# A minibinder for a bacterial NAD(P)-dependent oxidoreductase

A site that is oily at one end and crowded with charges at the other poses a double problem. A binder must cover the hydrocarbon while finding partners for the polar groups it strips of water. Here the target, a bacterial NAD(P)-dependent oxidoreductase, presents such a surface, mostly on helices, and the binder is a 70-residue miniprotein.

Target sequence: MKVLVTGSEGLIGSSLSIALSRLGITTLGFDNKLEPHHPYYGDILNYEQVTEAINDVEGVVHLAAVSRVVFGEKNPKLCWDTNVEGTKHILEAALASPKKPWVLYASSREVYGQQEELPVKETAPLIPVNIYGDSKIAAEKAVENATQRGLKASVVRFSNVFGSVCDHSDRVIPAFCLAAAHGTRIRIDGKDNLFDFTYIDDVVQGILSFMYQLSQNDDPLPPIHFTMGQATSLGEVAFFAQQASRHLIEIVEAPPRNYDVARFYGDPSRAETLLNWKPCVSVQEGMRRLIHQYRLASQVVQKEYACL

Starting binder: MREKYEKVKKEAEEFLKKNKNIKNFPGLAKLDFLLKDAEYVLEDFNGSISDEEYLKKLIQGIEDFLKKVQ

Computed backbone of the complex, before any changes:
Amino acid sequence: MKVLVTGSEGLIGSSLSIALSRLGITTLGFDNKLEPHHPYYGDILNYEQVTEAINDVEGVVHLAAVSRVVFGEKNPKLCWDTNVEGTKHILEAALASPKKPWVLYASSREVYGQQEELPVKETAPLIPVNIYGDSKIAAEKAVENATQRGLKASVVRFSNVFGSVCDHSDRVIPAFCLAAAHGTRIRIDGKDNLFDFTYIDDVVQGILSFMYQLSQNDDPLPPIHFTMGQATSLGEVAFFAQQASRHLIEIVEAPPRNYDVARFYGDPSRAETLLNWKPCVSVQEGMRRLIHQYRLASQVVQKEYACL
Amino acid sequence: MREKYEKVKKEAEEFLKKNKNIKNFPGLAKLDFLLKDAEYVLEDFNGSISDEEYLKKLIQGIEDFLKKVQ
């Protein structure tokens, strides 16, 4: 099986590509973060590049996006063009391909917006509260339209994925884990805010199971989210960081931010029923691994300087 | 427990080598990630009751997988 991964250099894409390689699955990358001469350089806004990449593959995992709410707020046009028009390019190229590839589209828990009932099920009304969420819903509708035209395409939704040193260091879990690894202080903005954090290896296994079902069946699956199914407060995240640290960590509390009102955790039972998938790595264990990895990265840099 | 893990690891690695590129790649991936999880625990093992229980659970998961496929 030959698979294209768009967004191959991102948090999820890099971990997925490693897992596919270890399984002996031929994987092509497609990412605009790469140098233009790189074999895996690609821009989803360039339809010719998309068509060329899709023409010879049997499946597409579409992860390329403007991937953070903050980035969508700073540049709404780029967010919309990338997430909606870029996704339409992927879908049209897949429909035109003689290989008839399946497509797995990476959406987000941001499509749910603020929900009264927790945990959130995939059947919840889609009420986004930001431009990023709006773009993801529009892309999901493009996927639905493509399936009505005969494409085997499905939607996966992610929550707060963590666990790679390649993550953005200003996100809460990377920031707290980095502080724990180096003995610097932790600042908590709204310690009672609740999130659903899902470990990267669990997400990758979920994607692999979804890919398998799409490759084996004639029909697409309904939208599925991969969630831990657990509400974790930022206070608990800080506590896990302190427990895993070799340092005494100073914790400084601040009030919650006005725009950061996230009260989410998802119900994972659809993923369990349809994909036989369960999250296996707790937030605490995932953070412990990430803190350990940050320590190892610092030791390598330190040794390289000492040899100089 | 390390001796028990090394025995189970050897058996799991032989299974992965023999079964590379099969259709049921999510099953193989699960076994590979169980090994990865156990290696993480062993690499940063602190000797606590919770670390011992977690490692036992991972080893049992590997054993259960190998029994089902044999």
């Amino acid at each position: 099986m030959k698979v294209l991964v768009t967004g191959s250099e991102g948090l999820i894409g890099s971990s997925l590509s490693i897992a596919l390689s270890r399984l002996g699955i031929t994987t092509l990358g497609f990412d605009n973060k790469l140098e233009p001469h790189h074999p895996y350089y690609g821009d989803i806004l360039n339809y010719e590049q998309v068509t060329e990449a899709i023409n010879d593959v049997e499946g597409v995992v579409h992860l390329a996006a403007v991937s953070r709410v903050v980035f969508g707020e700073k540049n709404p046009k780029l967010c919309w063009d990338t997430n909606v028009e870029g996704t339409k390019h992927i879908l049209e190229a897949a429909l035109a391909s003689p290989k008839k590839p399946w497509v797995l589209y990476a959406s987000s828990r941001e499509v749910y917006g603020q929900q009264e009932e927790l945990p959130v099920k995939e059947t919840a009304p889609l009420i986004p509260v930001n431009i990023y969420g709006d773009s993801k819903i529009a892309a999901e509708k493009a996927v639905e339209n493509a399936t009505q035209r005969g494409l085997k395409a499905s939607v996966v939704r992610f929550s707060n994925v963590f666990g790679s040193v390649c993550d953005h260091s200003d996100r809460v879990i990377p920031a707290f884990c980095l502080a724990a690894a180096h003995g610097t202080r932790i600042r908590i903005d709204g310690k009672d805010n609740l999130f659903d954090f899902t470990y990267i290896d669990d997400v990758v296994q979920g994607i692999l199971s979804f890919m398998y079902q799409l490759s084996q069946n004639d029909d697409p699956l309904p939208p599925i989210h991969f969630t831990m199914g657990q509400a974790t407060s930022l206070g608990e995240v800080a506590f896990f960081a302190q427990q895993a640290s070799r340092h005494l960590i100073e914790i400084v509390e601040a009030p919650p931010r006005n725009y950061d009102v996230a009260r989410f955790y998802g119900d994972p039972s659809r993923a369990e029923t349809l994909l036989n998938w369960k999250p296996c790595v707790s937030v605490q264990e995932g953070m412990r691994r990430l803190i350990h990895q940050y320590r190892l990265a610092s030791q390598v840099v330190q040794k390289e300087y000492a040899c100089l | 427990m390390r001796e028990k893990y090394e025995k189970v690891k050897k058996e799991a690695e032989e299974f992965l080598k023999k079964n590379k590129n099969i259709k049921n790649f999510p099953g193989l991936a699960k076994l590979d990630f169980l090994l990865k999880d156990a290696e993480y625990v062993l690499e940063d093992f602190n000797g606590s009751i919770s670390d011992e229980e977690y490692l036992k659970k991972l080893i049992q998961g590997i054993e259960d997988f190998l029994k089902k496929v044999q």

The binder's second helix runs from a nonpolar patch around the target's Leu23, Leu208 and Tyr212, past Asp201, to Arg288 and Arg289, where the binder's third helix joins in. All structures and binding effects described here are computed, and none has been measured. Each design makes one or more swaps in the running best binder and is compared with it.

## Phe33→Asn

The binder's Phe33 rests against the target's Asp201, Val204 and Gln205. Replacing it with asparagine is predicted to be severely damaging, and the model cannot place the binder reliably. A small polar amide probably cannot make up for the broad surface the ring covers.

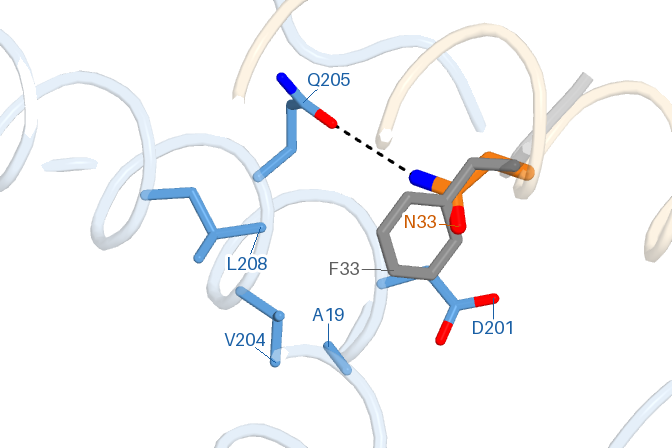
Phe33→Asn, with the old side chain gray, the new one orange and the target's Ala19, Asp201, Val204, Gln205 and Leu208 blue. Here and below, any dashes link polar atoms that lie close in one sampled model; the description keeps to bonds found in a majority of the models.

## Lys36→Arg

Lys36 of the binder forms a salt bridge with the target's Asp201. With arginine there, predicted affinity decreases. The bridge survives, but the new side chain lies near the target's Arg289, and repulsion between the positive charges may be the cost. The starting binder remains the running best.

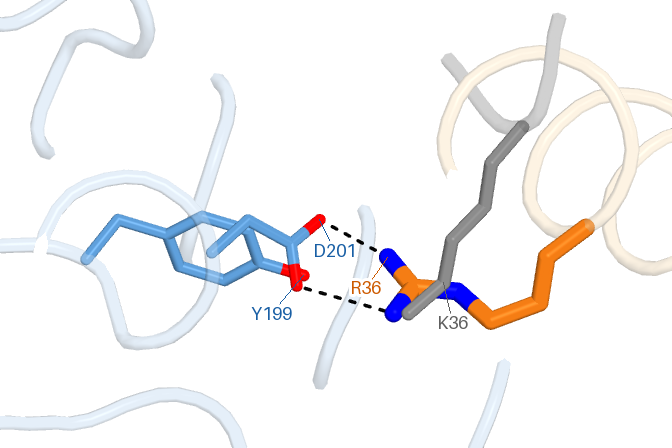
Lys36→Arg beside the target's Tyr199 and Asp201.

## Asn21→Gly

Asn21, in a binder loop, only grazes the target's Leu23 and Gly24. The glycine design is more likely to bind, by the model, and becomes the running best. Gly21 makes a backbone-to-backbone hydrogen bond with the target's Leu23, while the binder's Lys20 settles against that leucine and Gly24. Glycine permits backbone angles that other residues disfavor, which plausibly lets the loop approach more closely.

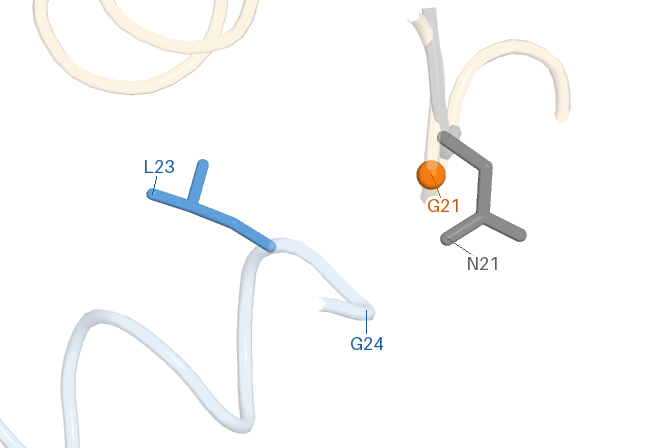
Asn21→Gly beside the target's Leu23 and Gly24.

## Asp44→Pro/Tyr54→Gly

The binder's Asp44 pairs with the target's Arg246 and Arg288 and also makes a backbone hydrogen bond to Arg288. Its Tyr54 leans on the target's Glu285 and hydrogen-bonds to Arg289. Together, proline and glycine are predicted to be damaging.

Pro44 lies against the target's His292, Gly54 makes no lasting contact, and the binder's Asp51 loses its own bridge to Arg288. The arginines thus lose several partners, and both new residues tend to weaken helices. Either swap could be responsible.

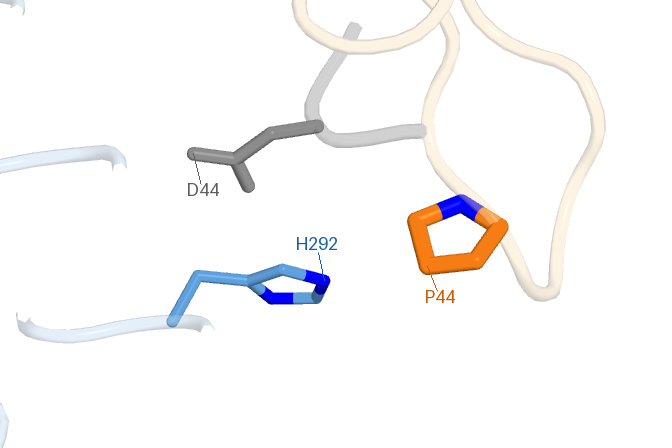
Asp44→Pro near the target's His292, with the old binder overlaid on the new pose.

## Lys36→Arg with Gly21 in place

In the running best, the binder's Lys36 both lies against the target's Asp201 and pairs with its charge. This time arginine makes predicted affinity decrease sharply. Again it keeps the bridge but sits near the target's Arg289, and the binder's Tyr40 loses its contacts with Arg289 and Gln293. The result in both backgrounds suggests that lysine's compact charged tip suits this spot better than a broad guanidinium group.

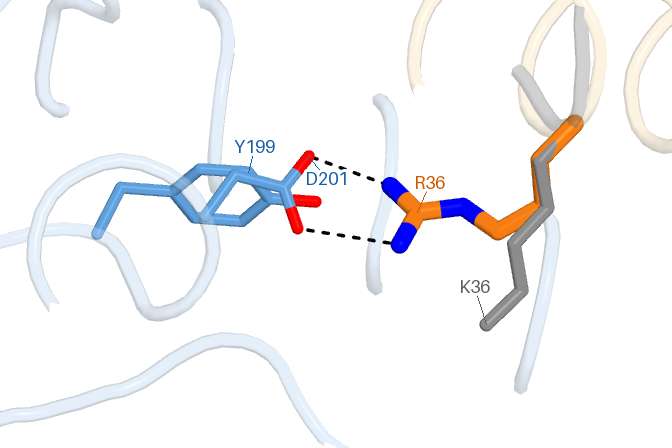
Lys36→Arg near the target's Tyr199 and Asp201, with the old binder overlaid on the new pose.

## Lys23→Leu/Tyr40→Trp

The binder's Lys23 brushes the target's Tyr212 and Gln216, while its Tyr40 lies along Arg289 and hydrogen-bonds to Gln293. This pair of swaps leaves the design much less likely to bind, by the model.

The new leucine finds no regular partner. Trp40 touches the target's Gln293 but reproduces neither the hydrogen bond nor the Arg289 contact. The larger ring may fit poorly, although the loop swap could contribute too.

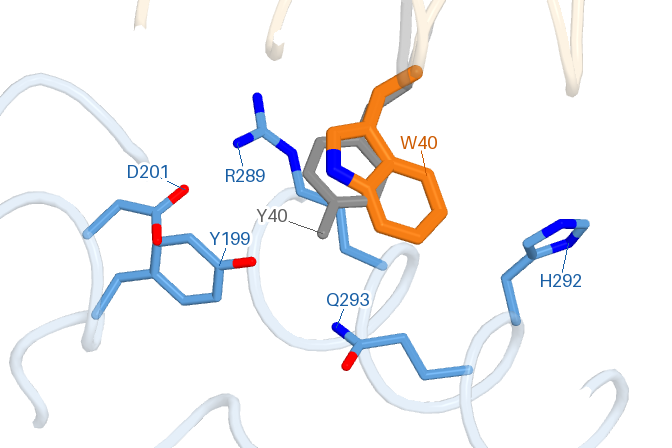
Tyr40→Trp among the target's Tyr199, Asp201, Arg289, His292 and Gln293.

## Leu28→Gln/Ala29→Ser

Leu28 and Ala29 of the binder both nestle against the target's Leu23. Predicted affinity decreases steeply with glutamine and serine, and no dependable binding arrangement emerges. Both swaps bring polar groups to a leucine that cannot hydrogen-bond through its side chain, a likely penalty that cannot be divided between them.

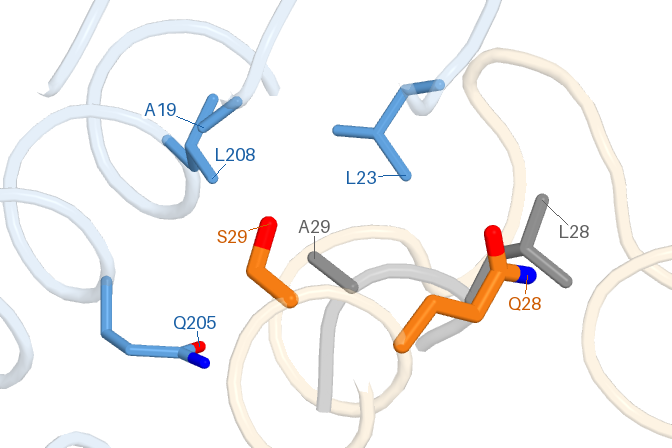
Leu28→Gln/Ala29→Ser with the target's Ala19, Leu23, Gln205 and Leu208.

## Phe33→Tyr/Asn46→Asp

The binder's Phe33 covers the target's Asp201, Val204 and Gln205, and its loop residue Asn46 lies at the fringe of Arg288. The combined swaps are predicted to be highly damaging, leaving the binder's placement uncertain. Tyrosine's hydroxyl may lack room or a partner in the space phenylalanine fills, but an effect of Asp46 on the loop cannot be excluded.

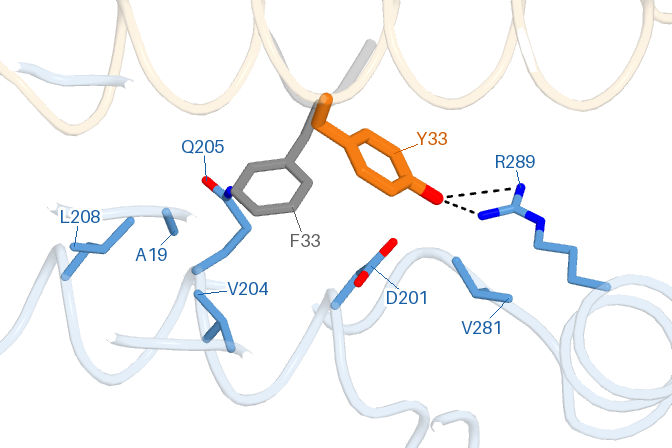
Phe33→Tyr among the target's Ala19, Asp201, Val204, Gln205, Leu208, Val281 and Arg289.

## Asn24→Leu

Asn24, just ahead of the binder's second helix, has only glancing contact with the target's Tyr212. Leucine makes binding far less likely, by the model. It gains no firm contact, while the binder's Phe25 loses the target's Met1 and Met211, and its Leu28 loses the target's Leu23. Asparagine often stabilizes turns and helix starts, so it may be positioning these neighbors.

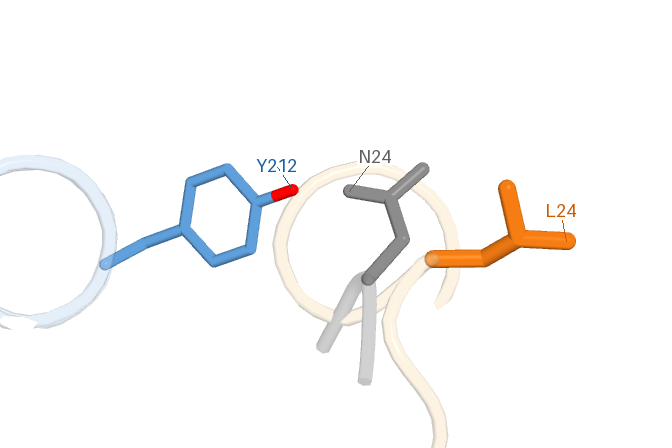
Asn24→Leu beside the target's Tyr212.

## Glu43→Arg/Asp51→Glu

The binder's Glu43 skims the target's His292, and its Asp51 forms a salt bridge with Arg288. With both swapped, predicted affinity decreases.

Arg43 now lies against the target's His292 and hydrogen-bonds to it, but Glu51 scarcely meets Arg288. The binder's Asp44 also loses its backbone bond to that arginine, and its Tyr54 leaves the target's Glu285. The new contact apparently fails to repay these losses, and keeping a charge evidently need not keep a salt bridge.

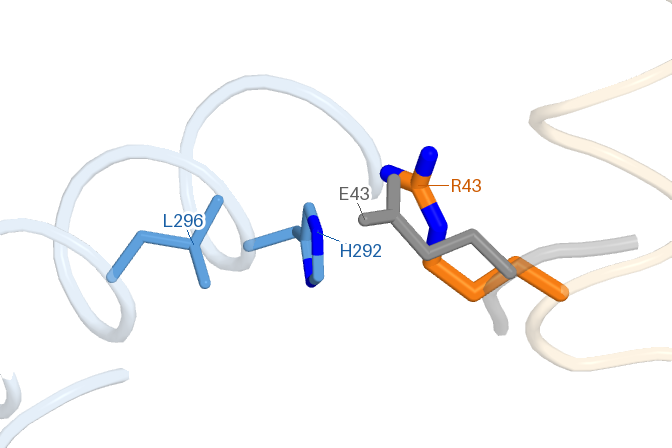
Glu43→Arg near the target's His292 and Leu296.

## Asn24→Gln/Asp32→Thr

Asn24 of the binder sits at the edge of the target's Tyr212, and Asp32 pairs with the target's Arg22. A large decrease in predicted affinity follows these swaps.

Neutral Thr32 gives up the salt bridge, and Gln24 holds no contact. As with leucine at position 24, the binder's Phe25 loses the target's Met1 and its Leu28 loses the target's Leu23. That repetition hints at a structural role for asparagine, though the missing bridge may matter as well.

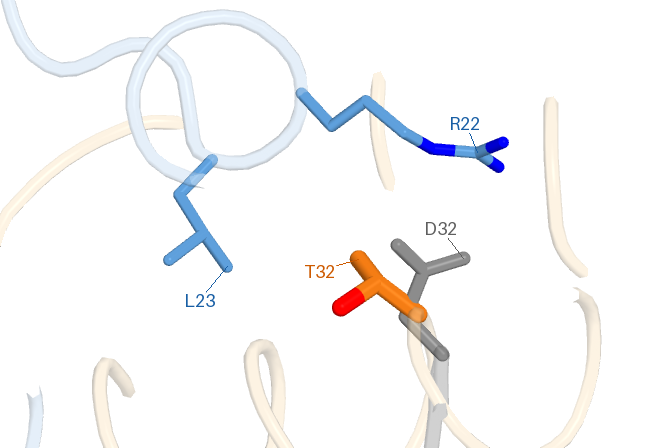
Asp32→Thr beside the target's Arg22 and Leu23.

## Tyr40→Glu

The binder's Tyr40 lays its ring on the target's Arg289 and hydrogen-bonds to Gln293. Glutamate is predicted to be very damaging. Despite its complementary charge, it forms no bridge to Arg289 and merely brushes the target's His292 and Gln293. Shape seems to count for more than charge here, with tyrosine supplying both a flat face and a well-placed hydroxyl.

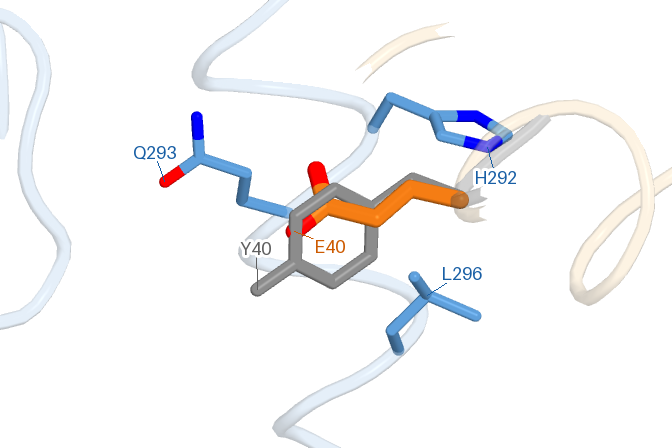
Tyr40→Glu near the target's His292, Gln293 and Leu296, with the old binder overlaid on the new pose.

## Leu28→Tyr/Asp44→Glu

The binder's Leu28 touches the target's Leu23, and its Asp44 bridges Arg246 and Arg288. By the model, the resulting design is much less likely to bind, and its position on the target is unresolved. Tyrosine might crowd the leucine contact, or the longer acid might misalign with the arginines, but there are no trustworthy contacts to decide the matter.

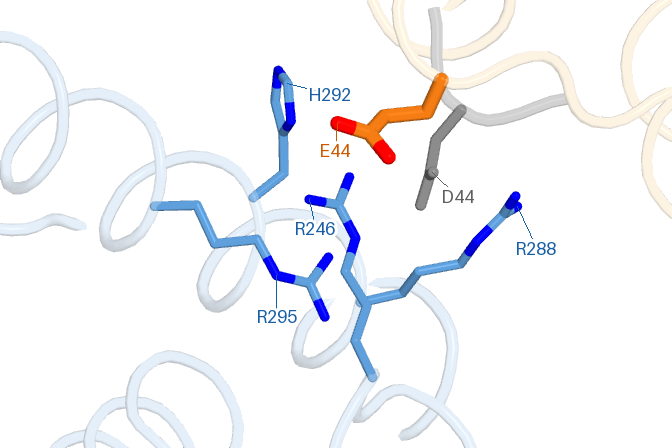
Asp44→Glu with the target's Arg246, Arg288, His292 and Arg295.

## Gly27→Glu/Asp37→Ser

The binder's Gly27 has no persistent contact with the target. Its Asp37 forms a salt bridge with the target's Arg289 but also lies near the negative Asp201. The two swaps are predicted to be advantageous, and both are carried into the new running best.

Ser37 hydrogen-bonds to the target's Arg289 without presenting a like charge to Asp201. The binder's Phe33 trades the target's Val204 for Asp202 and Cys280, and its Ala29 gains a backbone hydrogen bond to Gln205, although its Tyr40 loses the bond to Gln293. Glu27 stays clear of the target but may steady the helix better than glycine. Relief of repulsion and a firmer helix are both plausible, and this design does not separate them.

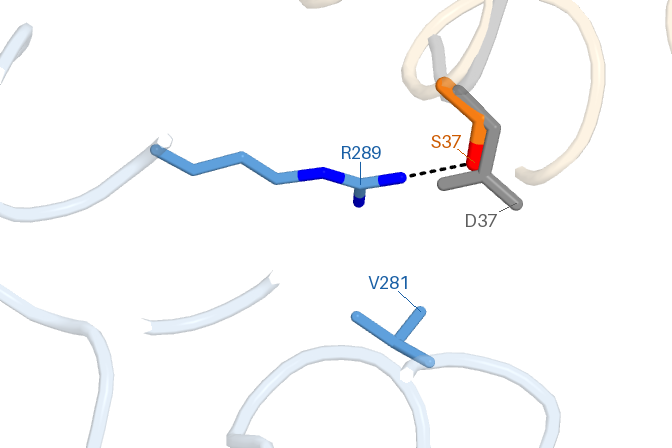
Asp37→Ser beside the target's Val281 and Arg289.

## Phe25→Tyr/Phe33→Asn

The binder's Phe25 sits among the target's Met1, Ile25, Leu208, Met211 and Tyr212. Its Phe33 now spans the target's Asp201, Asp202, Gln205, Cys280 and Val281. Swapping both makes the design less likely to bind, by the model.

Tyr25 hydrogen-bonds to the backbone of the target's Tyr212 and touches Leu23, but leaves the methionines. Asn33 keeps only a hydrogen bond to the target's Gln205. The binder can still be placed, unlike in the earlier asparagine design, yet the polar bonds appear to be a poor exchange for buried surface.

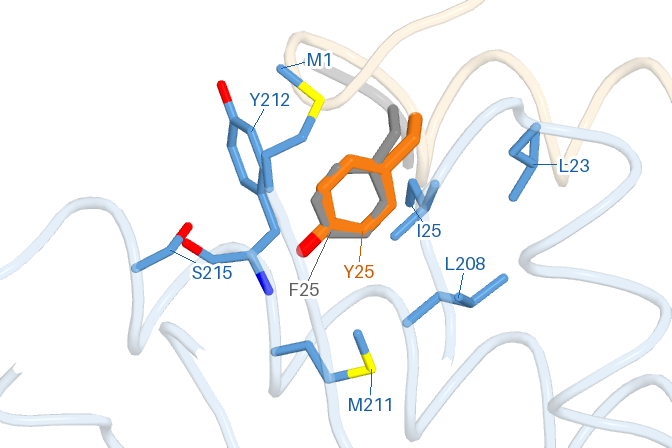
Phe25→Tyr among the target's Met1, Leu23, Ile25, Leu208, Met211, Tyr212 and Ser215.

## Phe25→Tyr/Ala29→Gly

Phe25 of the binder occupies the same nonpolar patch, while Ala29 touches the target's Leu23 and makes a backbone hydrogen bond to Gln205. Predicted affinity decreases with tyrosine and glycine.

Here Tyr25 keeps the phenylalanine's contacts and adds the bond to the backbone of the target's Tyr212. Gly29, however, makes only faint contact, and the binder's Leu28 loses the target's Leu23. Losing a methyl group and loosening the helix could explain the result, but tyrosine is never tested alone and may share the cost.

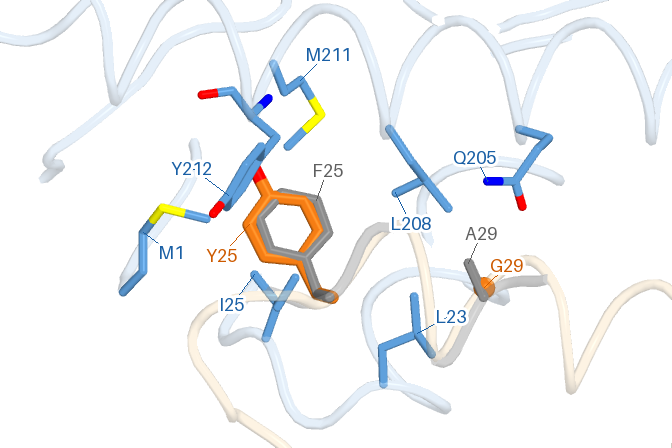
Phe25→Tyr/Ala29→Gly with the target's Met1, Leu23, Ile25, Gln205, Leu208, Met211 and Tyr212.

## What this target wants from a binder

The best design overall carries Asn21→Gly/Gly27→Glu/Asp37→Ser. Its predicted affinity is far higher than the starting binder's, and its interface is modelled with confidence.

Final binder: MREKYEKVKKEAEEFLKKNKGIKNFPELAKLDFLLKSAEYVLEDFNGSISDEEYLKKLIQGIEDFLKKVQ

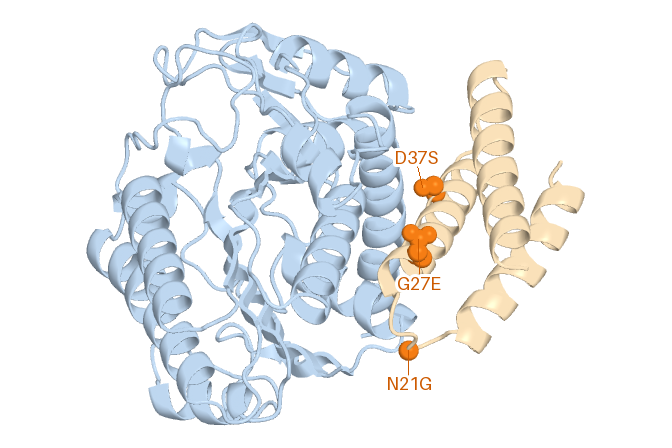
The whole final complex, with the target pale blue, the binder pale orange and the side chains that differ from the start as orange spheres.

At the oily end, the predictions favor nonpolar binder residues: Phe25 and Pro26 against the target's Tyr212 and its neighbors, and Leu28 and Ala29 against the target's Leu23. In the preceding binder loop, they favor glycine at 21, whose backbone meets the target's, and asparagine at 24. At the center, they favor phenylalanine at binder position 33.

Along the charged stretch, the favored design pairs its Asp32 with the target's Arg22, its Lys36 with Asp201, its Asp44 with Arg246 and Arg288, and its Asp51 with Arg288. Its Tyr40, Tyr54 and small, neutral Ser37 surround the target's Arg289, with Ser37 supported only in combination with Glu27.

The clearest swaps to avoid, each predicted to be damaging alone, are leucine at binder position 24, asparagine at 33, arginine at 36 and glutamate at 40. The paired swaps add caution about lengthening the aspartates or making the nonpolar contacts polar. Throughout, the predictions favor close fit and charges that suit all their neighbors over an extra hydrogen bond.